# Nanobody variants against phage repressor protein CI

The target is phage repressor protein CI: MQKKEIRRLRLKEWFKDKTLPPKEKSYLSQLMSGRASFGEKAARRIEQTYGMPEGYLDAEYAEQPEVSPPHAGLTPNQLELLQIFSAFPEDEQRQIISELKQKKESMEDLIARWIAAQKCRRA

The starting nanobody, numbered sequentially along its chain, is: EVQLVESGGGLVQPGRSLTLSCAASGFTVSDNEMGWYRQAPGKQRELVAAIEDDDIDYADSVKGRFTISRDNAKNSIYLQMNSLRPEDTALYYCAADDDTDYKLYWGQGTQVTVSS

Predicted structure:
């Protein structure tokens, strides 16, 4: 009862500024208006179909959940990196992370030496 | 193909009882949400009762008077309607929400008329 009301309100919020998809516009409208029962299987399917985080429709007052778009606020380069990285098998992902850590450490060391050299010249 | 066949409607006096039945085929009632809806003349269809697993939901206007139930062996759902009132007069539909098809499936309906 209360859970189905939460699903109805969350579905309305998701589509508040979006166009309903033509193929199930009538079905979604009936769920939002409370004229059709909004069961658990329908909620999980709708979450998957429209790219909601898992459980989005059951969260009464969830602020930004951890499964919100994980790349919100990322630069174009960061988004591209994630897309390329996600295409690799897990063992390759680990190798790439190790290589990036080594590169970061090398760059930090170079920057630290540059800063130290600048202090000496100011003298 | 999903088919839903309602039965048990009829003409009854106020205060009496009826039991509606919905037999499903092409579809397993225990795996999906099932519901009873009704449409009175000149009005929009409204939810009466729904059942999914152990979750049961009723419209406020029928709480305490109507009981939805499921018989998995007969692949059927039922609506026990007690203390019927003239305002319960409507065409009653069984509906199934199959999560693979993005829509509700509807039976043809069974008429319930509550009148003296």
């Amino acid at each position: 009862m209360q859970k189905k009301e939460i699903r109805r309100l969350r579905l309305k919020e998701w589509f508040k500024d979006k166009t309903l998809p033509p193929k199930e516009k009538s079905y979604l409208s009936q769920l939002m208006s409370g004229r059709a029962s909004f069961g658990e299987k329908a909620a999980r399917r709708i979450e998957q179909t429209y790219g909601m985080p898992e459980g989005y429709l059951d969260a009464e007052y969830a602020e930004q959940p951890e499964v919100s778009p994980p790349h919100a606020g990322l630069t174009p380069n960061q988004l591209e990196l994630l897309q390329i990285f996600s295409a690799f098998p897990e063992d390759e992902q680990r190798q790439i992370i190790s290589e990036l850590k080594q590169k970061k450490e090398s760059m930090e060391d170079l920057i630290a030496r540059w800063i130290a050299a600048q202090k000496c010249r100011r003298a | 193909e999903v088919q839903l066949v309602e039965s048990g409607g009829g003409l009854v006096q106020p205060g009496r009882s009826l039991t509606l039945s919905c037999a499903a085929s092409g579809f397993t009632v225990s795996d999906n949400e099932m519901g009873w809806y009704r449409q009175a003349p000149g009005k929009q269809r409204e939810l009466v009762a729904a059942i999914e697993d152990d979750d049961i939901d009723y419209a406020d206007s029928v709480k305490g008077r109507f009981t939805i139930s499921r018989d998995n062996a007969k692949n059927s759902i039922y609506l026990q309607m007690n203390s019927l009132r003239p305002e319960d007069t409507a065409l009653y539909y069984c509906a199934a929400d199959d999560d693979t098809d993005y829509k509700l499936y509807w039976g043809q309906g069974t008429q319930v008329t509550v009148s003296s």

Every structure and outcome here is computed, and none comes from a binding measurement.

1. D99T changes a CDR3 aspartate that only grazes target K41 and R45. The variant ranks higher than the starting design and becomes the parent sequence. T99 rests against target K41. Its methyl group probably suits the lysine's hydrocarbon stem better than a carboxylate that forms no salt bridge.

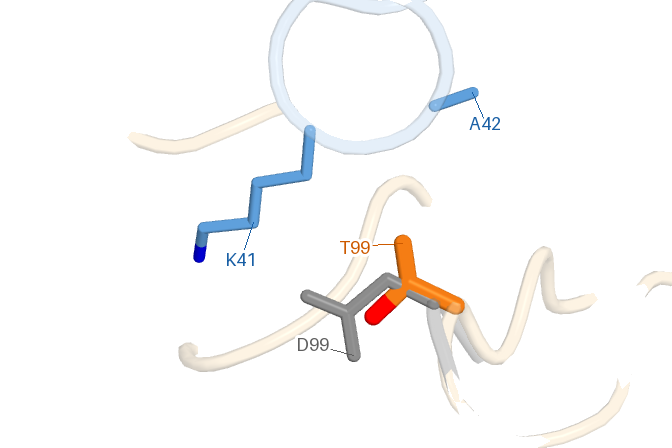
D99T is shown with the old side chain in gray, the new one in orange, and target K41 and A42 in blue. The close-ups each come from a single predicted structure, whose polar contacts are dashed; some don't hold up in repeat predictions, and the text doesn't count them.

2. E33D shortens a CDR1 glutamate that forms a salt bridge with target K4, lies against and hydrogen-bonds to S37, and bonds to the backbone of G39. The predicted effect is strongly negative, so E33 stays. No reliable binding pose emerges. Since the charge is unchanged, the likely problem is reach: aspartate is one methylene shorter.

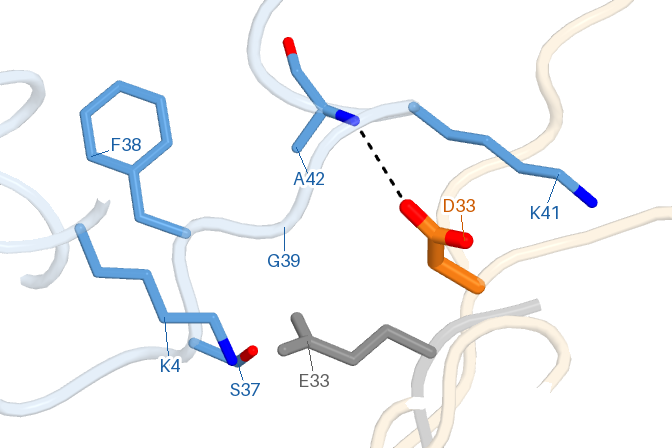
E33D is shown with target K4, S37, F38 and G39.

3. L104Q puts a polar amide in place of a CDR3 leucine that lightly brushes target Y27, Q30 and A36. This variant ranks far lower than the parent sequence and is set aside. It cannot be placed on the target with confidence. The site may favor a nonpolar side chain, since burying an amide without hydrogen-bond partners is costly.

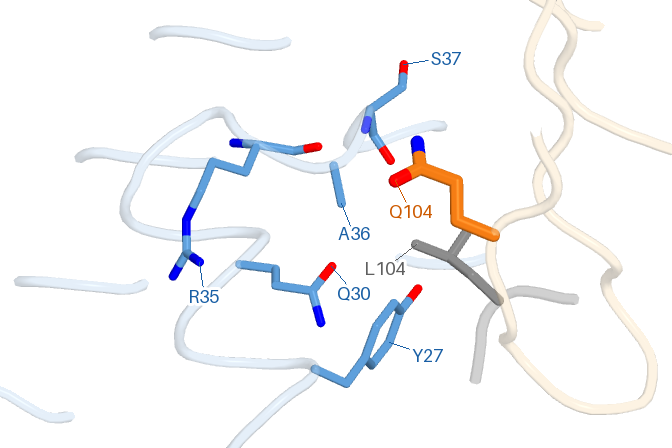
L104Q appears beside target Y27, Q30 and A36.

4. E33H swaps in histidine for the glutamate that links CDR1 to target K4, S37 and G39. The predicted effect is negative, and the parent sequence is unchanged. The pose is too uncertain to give contacts. A mostly neutral ring cannot replace the salt bridge, so this result and E33D together suggest that both charge and length matter.

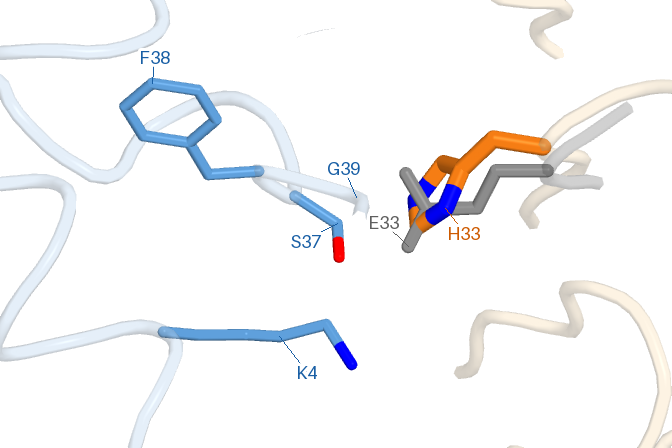
E33H is drawn with target K4, S37, F38 and G39.

5. D97L replaces a CDR3 aspartate that sits against target Y27 and hydrogen-bonds to it. The variant ranks far lower and is dropped. No dependable pose is found. Leucine branches much as aspartate does, but its side chain cannot accept a hydrogen bond, which may explain the loss.

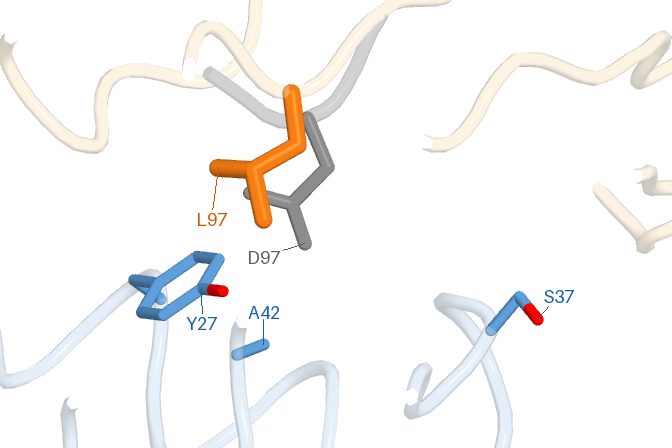
D97L is laid onto the parent sequence's pose, with target Y27, S37 and A42.

6. Y102M exchanges a CDR3 tyrosine that lies against target K23, E24 and R45. The predicted effect is positive, and M102 joins T99 in the parent sequence. Methionine gives up target K23, keeps E24 and R45, and reaches Y27, I46 and Y50. Its flexible, nonpolar chain probably settles among these helix residues more easily than a rigid ring does.

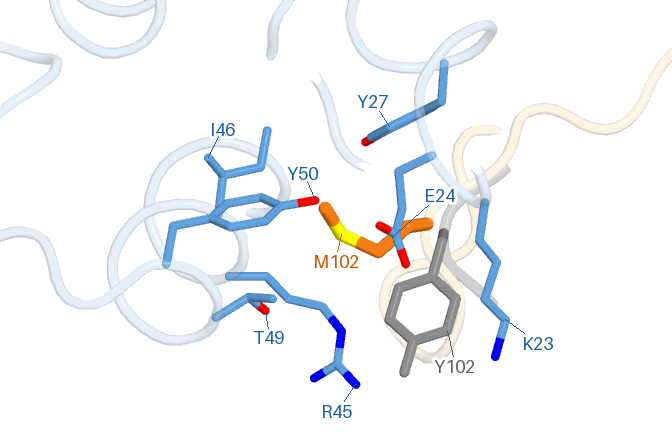
Y102M is shown among target K23, E24, Y27, R45, I46 and Y50.

7. D57Y alters a CDR2 aspartate that touches target M1 and K4, with a hydrogen bond to the M1 backbone and a salt bridge to K4. It ranks lower than the parent sequence, so D57 remains. Tyrosine still leans on target K4 but makes neither polar interaction. Contact with this lysine seems to be worth less without the opposite charge.

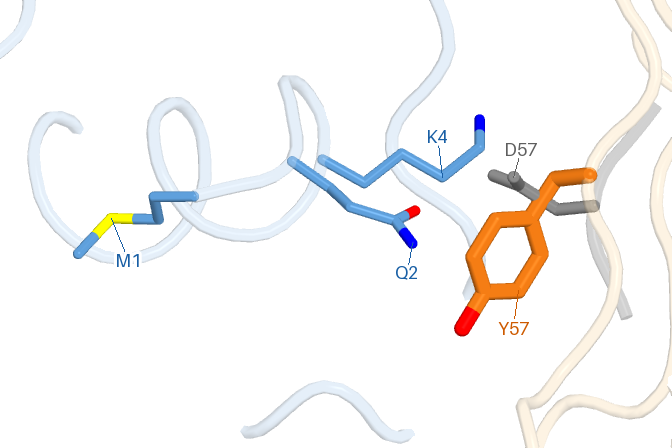
D57Y appears with target M1, Q2 and K4.

8. D97V places a small, branched hydrophobic residue where the binder's aspartate hydrogen-bonds to target Y27. The mutation has a negative predicted effect and is not kept. V97 still touches Y27, and binder T99 gains contact with target A42 and R45, but the hydrogen bond is gone. As with leucine, nonpolar contact appears to be a poor substitute for that bond.

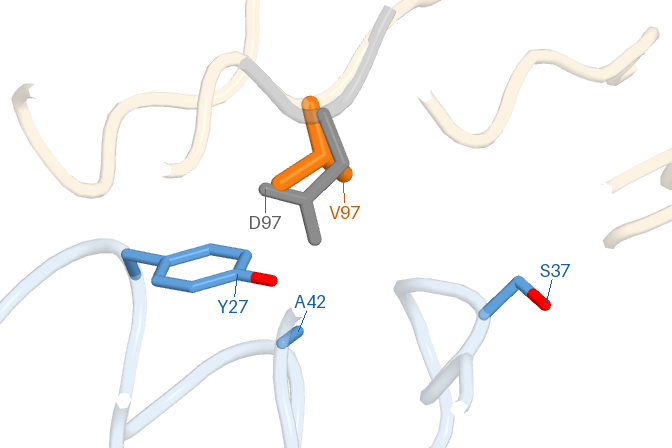
D97V is drawn beside target Y27, S37 and A42.

9. E52H changes a CDR2 glutamate that lies along target G39, E40 and K41 and hydrogen-bonds to the backbone of E40 and K41. The ranking falls sharply, and E52 is retained. The variant has no trustworthy pose. A carboxylate suits the exposed backbone NH groups at the start of a helix, and a bulky, mostly neutral histidine probably cannot fill that role.

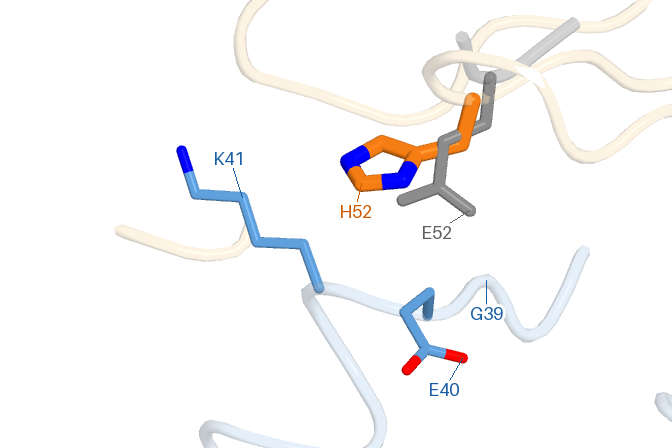
E52H is shown with target G39, E40 and K41.

10. M102T shortens the CDR3 methionine that contacts target E24, Y27, R45, I46 and Y50. The variant ranks lower, leaving methionine in place. Threonine holds on to only E24 and R45 of the target. Like the original tyrosine, it misses Y27, I46 and Y50, which supports the idea that reaching this hydrophobic patch is methionine's advantage.

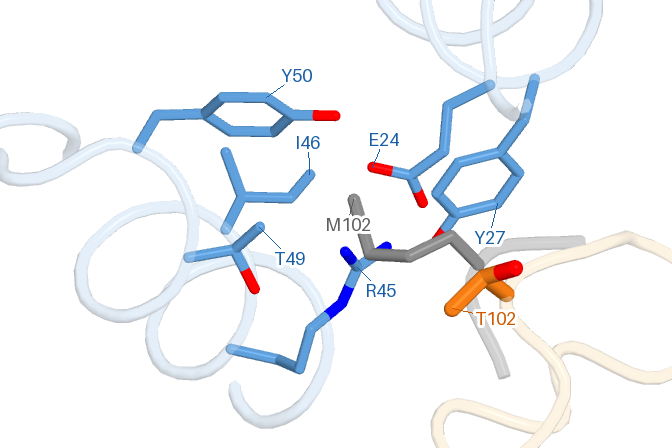
M102T appears among target E24, Y27, R45, I46 and Y50.

11. T100L mutates a CDR3 threonine that has no persistent contact with the target. The predicted effect is neutral, and the parent sequence keeps T100. The backbone of L100 hydrogen-bonds to target R45, while binder M102 loses touch with target I46. These changes may offset each other, and the leucine side chain itself finds no partner.

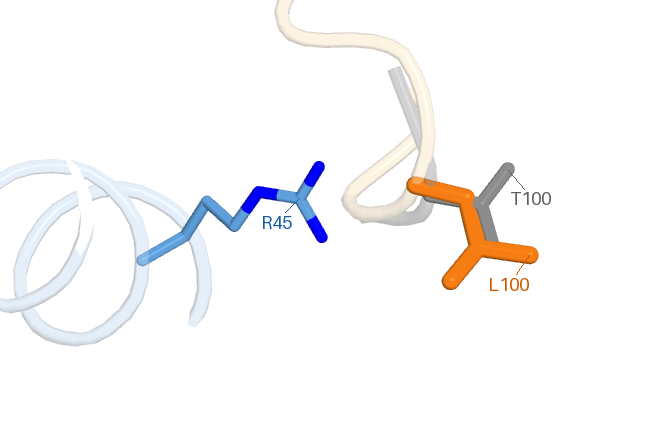
T100L is drawn next to target R45.

12. T100D puts a negative charge at the same largely unengaged position. The ranking is essentially unchanged, so this mutation is also left out. D100 forms a salt bridge with target R45 and bonds to it through its own backbone. Elsewhere, binder D53 loses a salt bridge to target K41, binder E52 no longer packs against that lysine, and binder M102 loses target I46. The new charge pair seems to come at the expense of existing contacts.

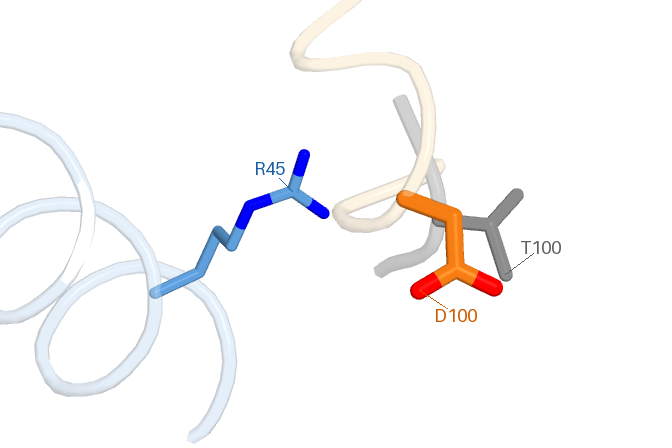
T100D is shown beside target R45.

13. D97Y brings a large aromatic ring to the CDR3 position where aspartate bonds to target Y27. Its predicted effect is strongly negative, and D97 stays. No pose can be assigned with confidence. Tyrosine can form hydrogen bonds, but its hydroxyl lies much farther from the backbone, so it probably cannot reproduce the aspartate's geometry.

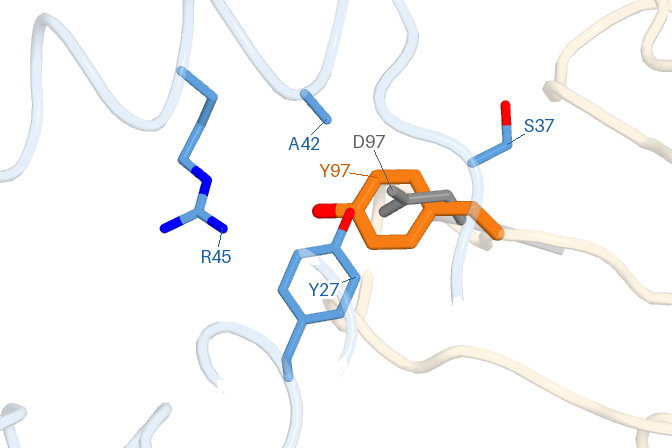
D97Y appears with target Y27, S37, A42 and R45.

14. E52D trims the CDR2 glutamate that rests on target G39, E40 and K41 and bonds to the backbone there. This variant ranks lower and is not carried forward. D52 keeps the hydrogen bonds to the target backbone and adds a salt bridge with K41, but loses the close packing. The retained carboxylate may explain why it fares better than histidine, while glutamate's extra length appears to give the closer fit.

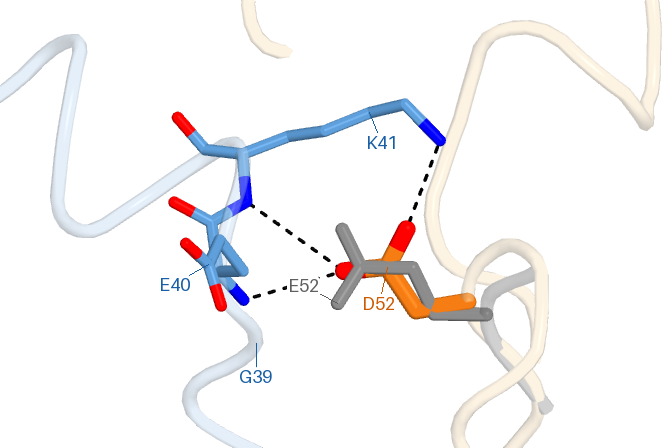
E52D is drawn with target G39, E40 and K41.

15. L104F enlarges the CDR3 leucine, which in the current parent sequence sits against target Y27 and Q30. The predicted effect is positive, and F104 enters the parent sequence. The ring keeps those contacts and extends to target L31 and A36. Binder T99 also gains target A42 and R45, although binder M102 loses I46. Set beside L104Q, this suggests a nonpolar site with room for more than leucine.

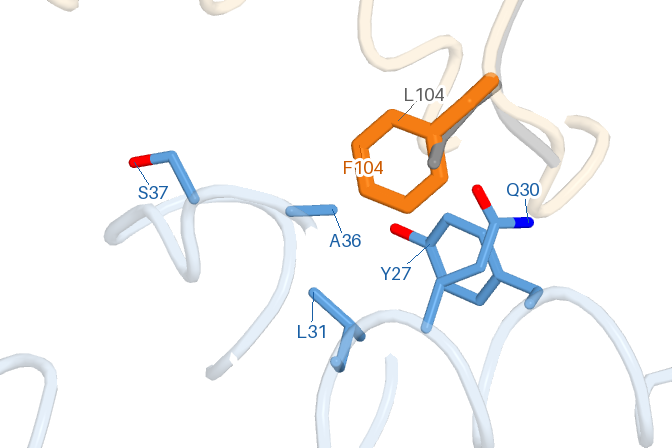
L104F is shown among target Y27, Q30, L31 and A36.

16. D97T substitutes a small hydroxyl-bearing residue for the aspartate that touches and hydrogen-bonds to target Y27. The variant ranks far lower, and the parent sequence stands. T97 bonds to Y27 through its backbone instead. Binder D98 gains contact with target A42, but binder T99 loses its packing against K41 and A42 and its backbone bond to R45. Aspartate's side-chain bond may therefore also help position the neighboring loop.

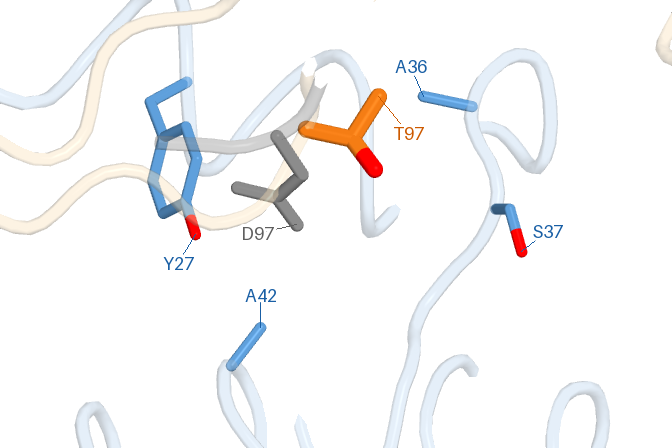
D97T appears beside target Y27, A36, S37 and A42.

The best design overall carries D99T, Y102M and L104F. It ranks far higher than the starting design, and its interface is predicted with moderate confidence.

Its sequence is: EVQLVESGGGLVQPGRSLTLSCAASGFTVSDNEMGWYRQAPGKQRELVAAIEDDDIDYADSVKGRFTISRDNAKNSIYLQMNSLRPEDTALYYCAADDTTDMKFYWGQGTQVTVSS

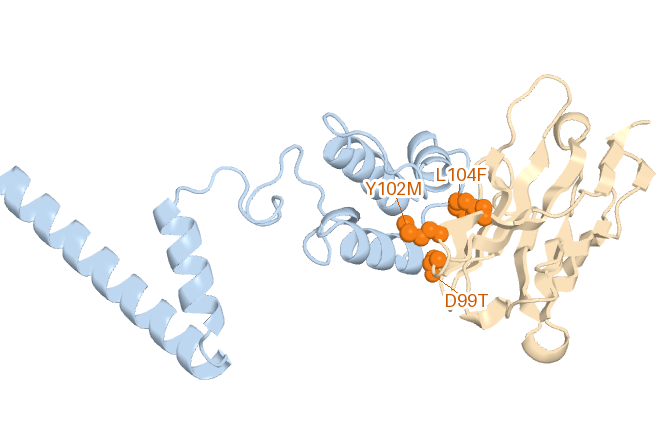
The whole final complex is shown with the target in pale blue, the binder in pale orange, and the side chains from D99T, Y102M and L104F as orange spheres.

Against this target, the predictions favor a binder that combines closely fitted acidic residues with nonpolar packing from CDR3. Binder position 33 favors glutamate to reach target K4, S37 and G39, and position 52 favors glutamate to meet the backbone of target E40 and K41. Aspartate is preferred at 57, facing target K4, and at 97, facing target Y27. Other modelled contacts were not varied: binder D31 and D53 engage target K41, and framework residues Y37 and L47 meet the target loop around S37.

In CDR3, the favored side chains are threonine at 99 against target K41, A42 and R45, a long and flexible methionine at 102 reaching target Y27 and Y50, and phenylalanine at 104 covering target Y27, Q30, L31 and A36. Position 100 accepts leucine or aspartate without predicted benefit. The predictions argue against shortening either glutamate, even with the charge preserved, against replacing the acids at 33, 52, 57 or 97 with uncharged residues, and against a short side chain at 102 or a polar one at 104.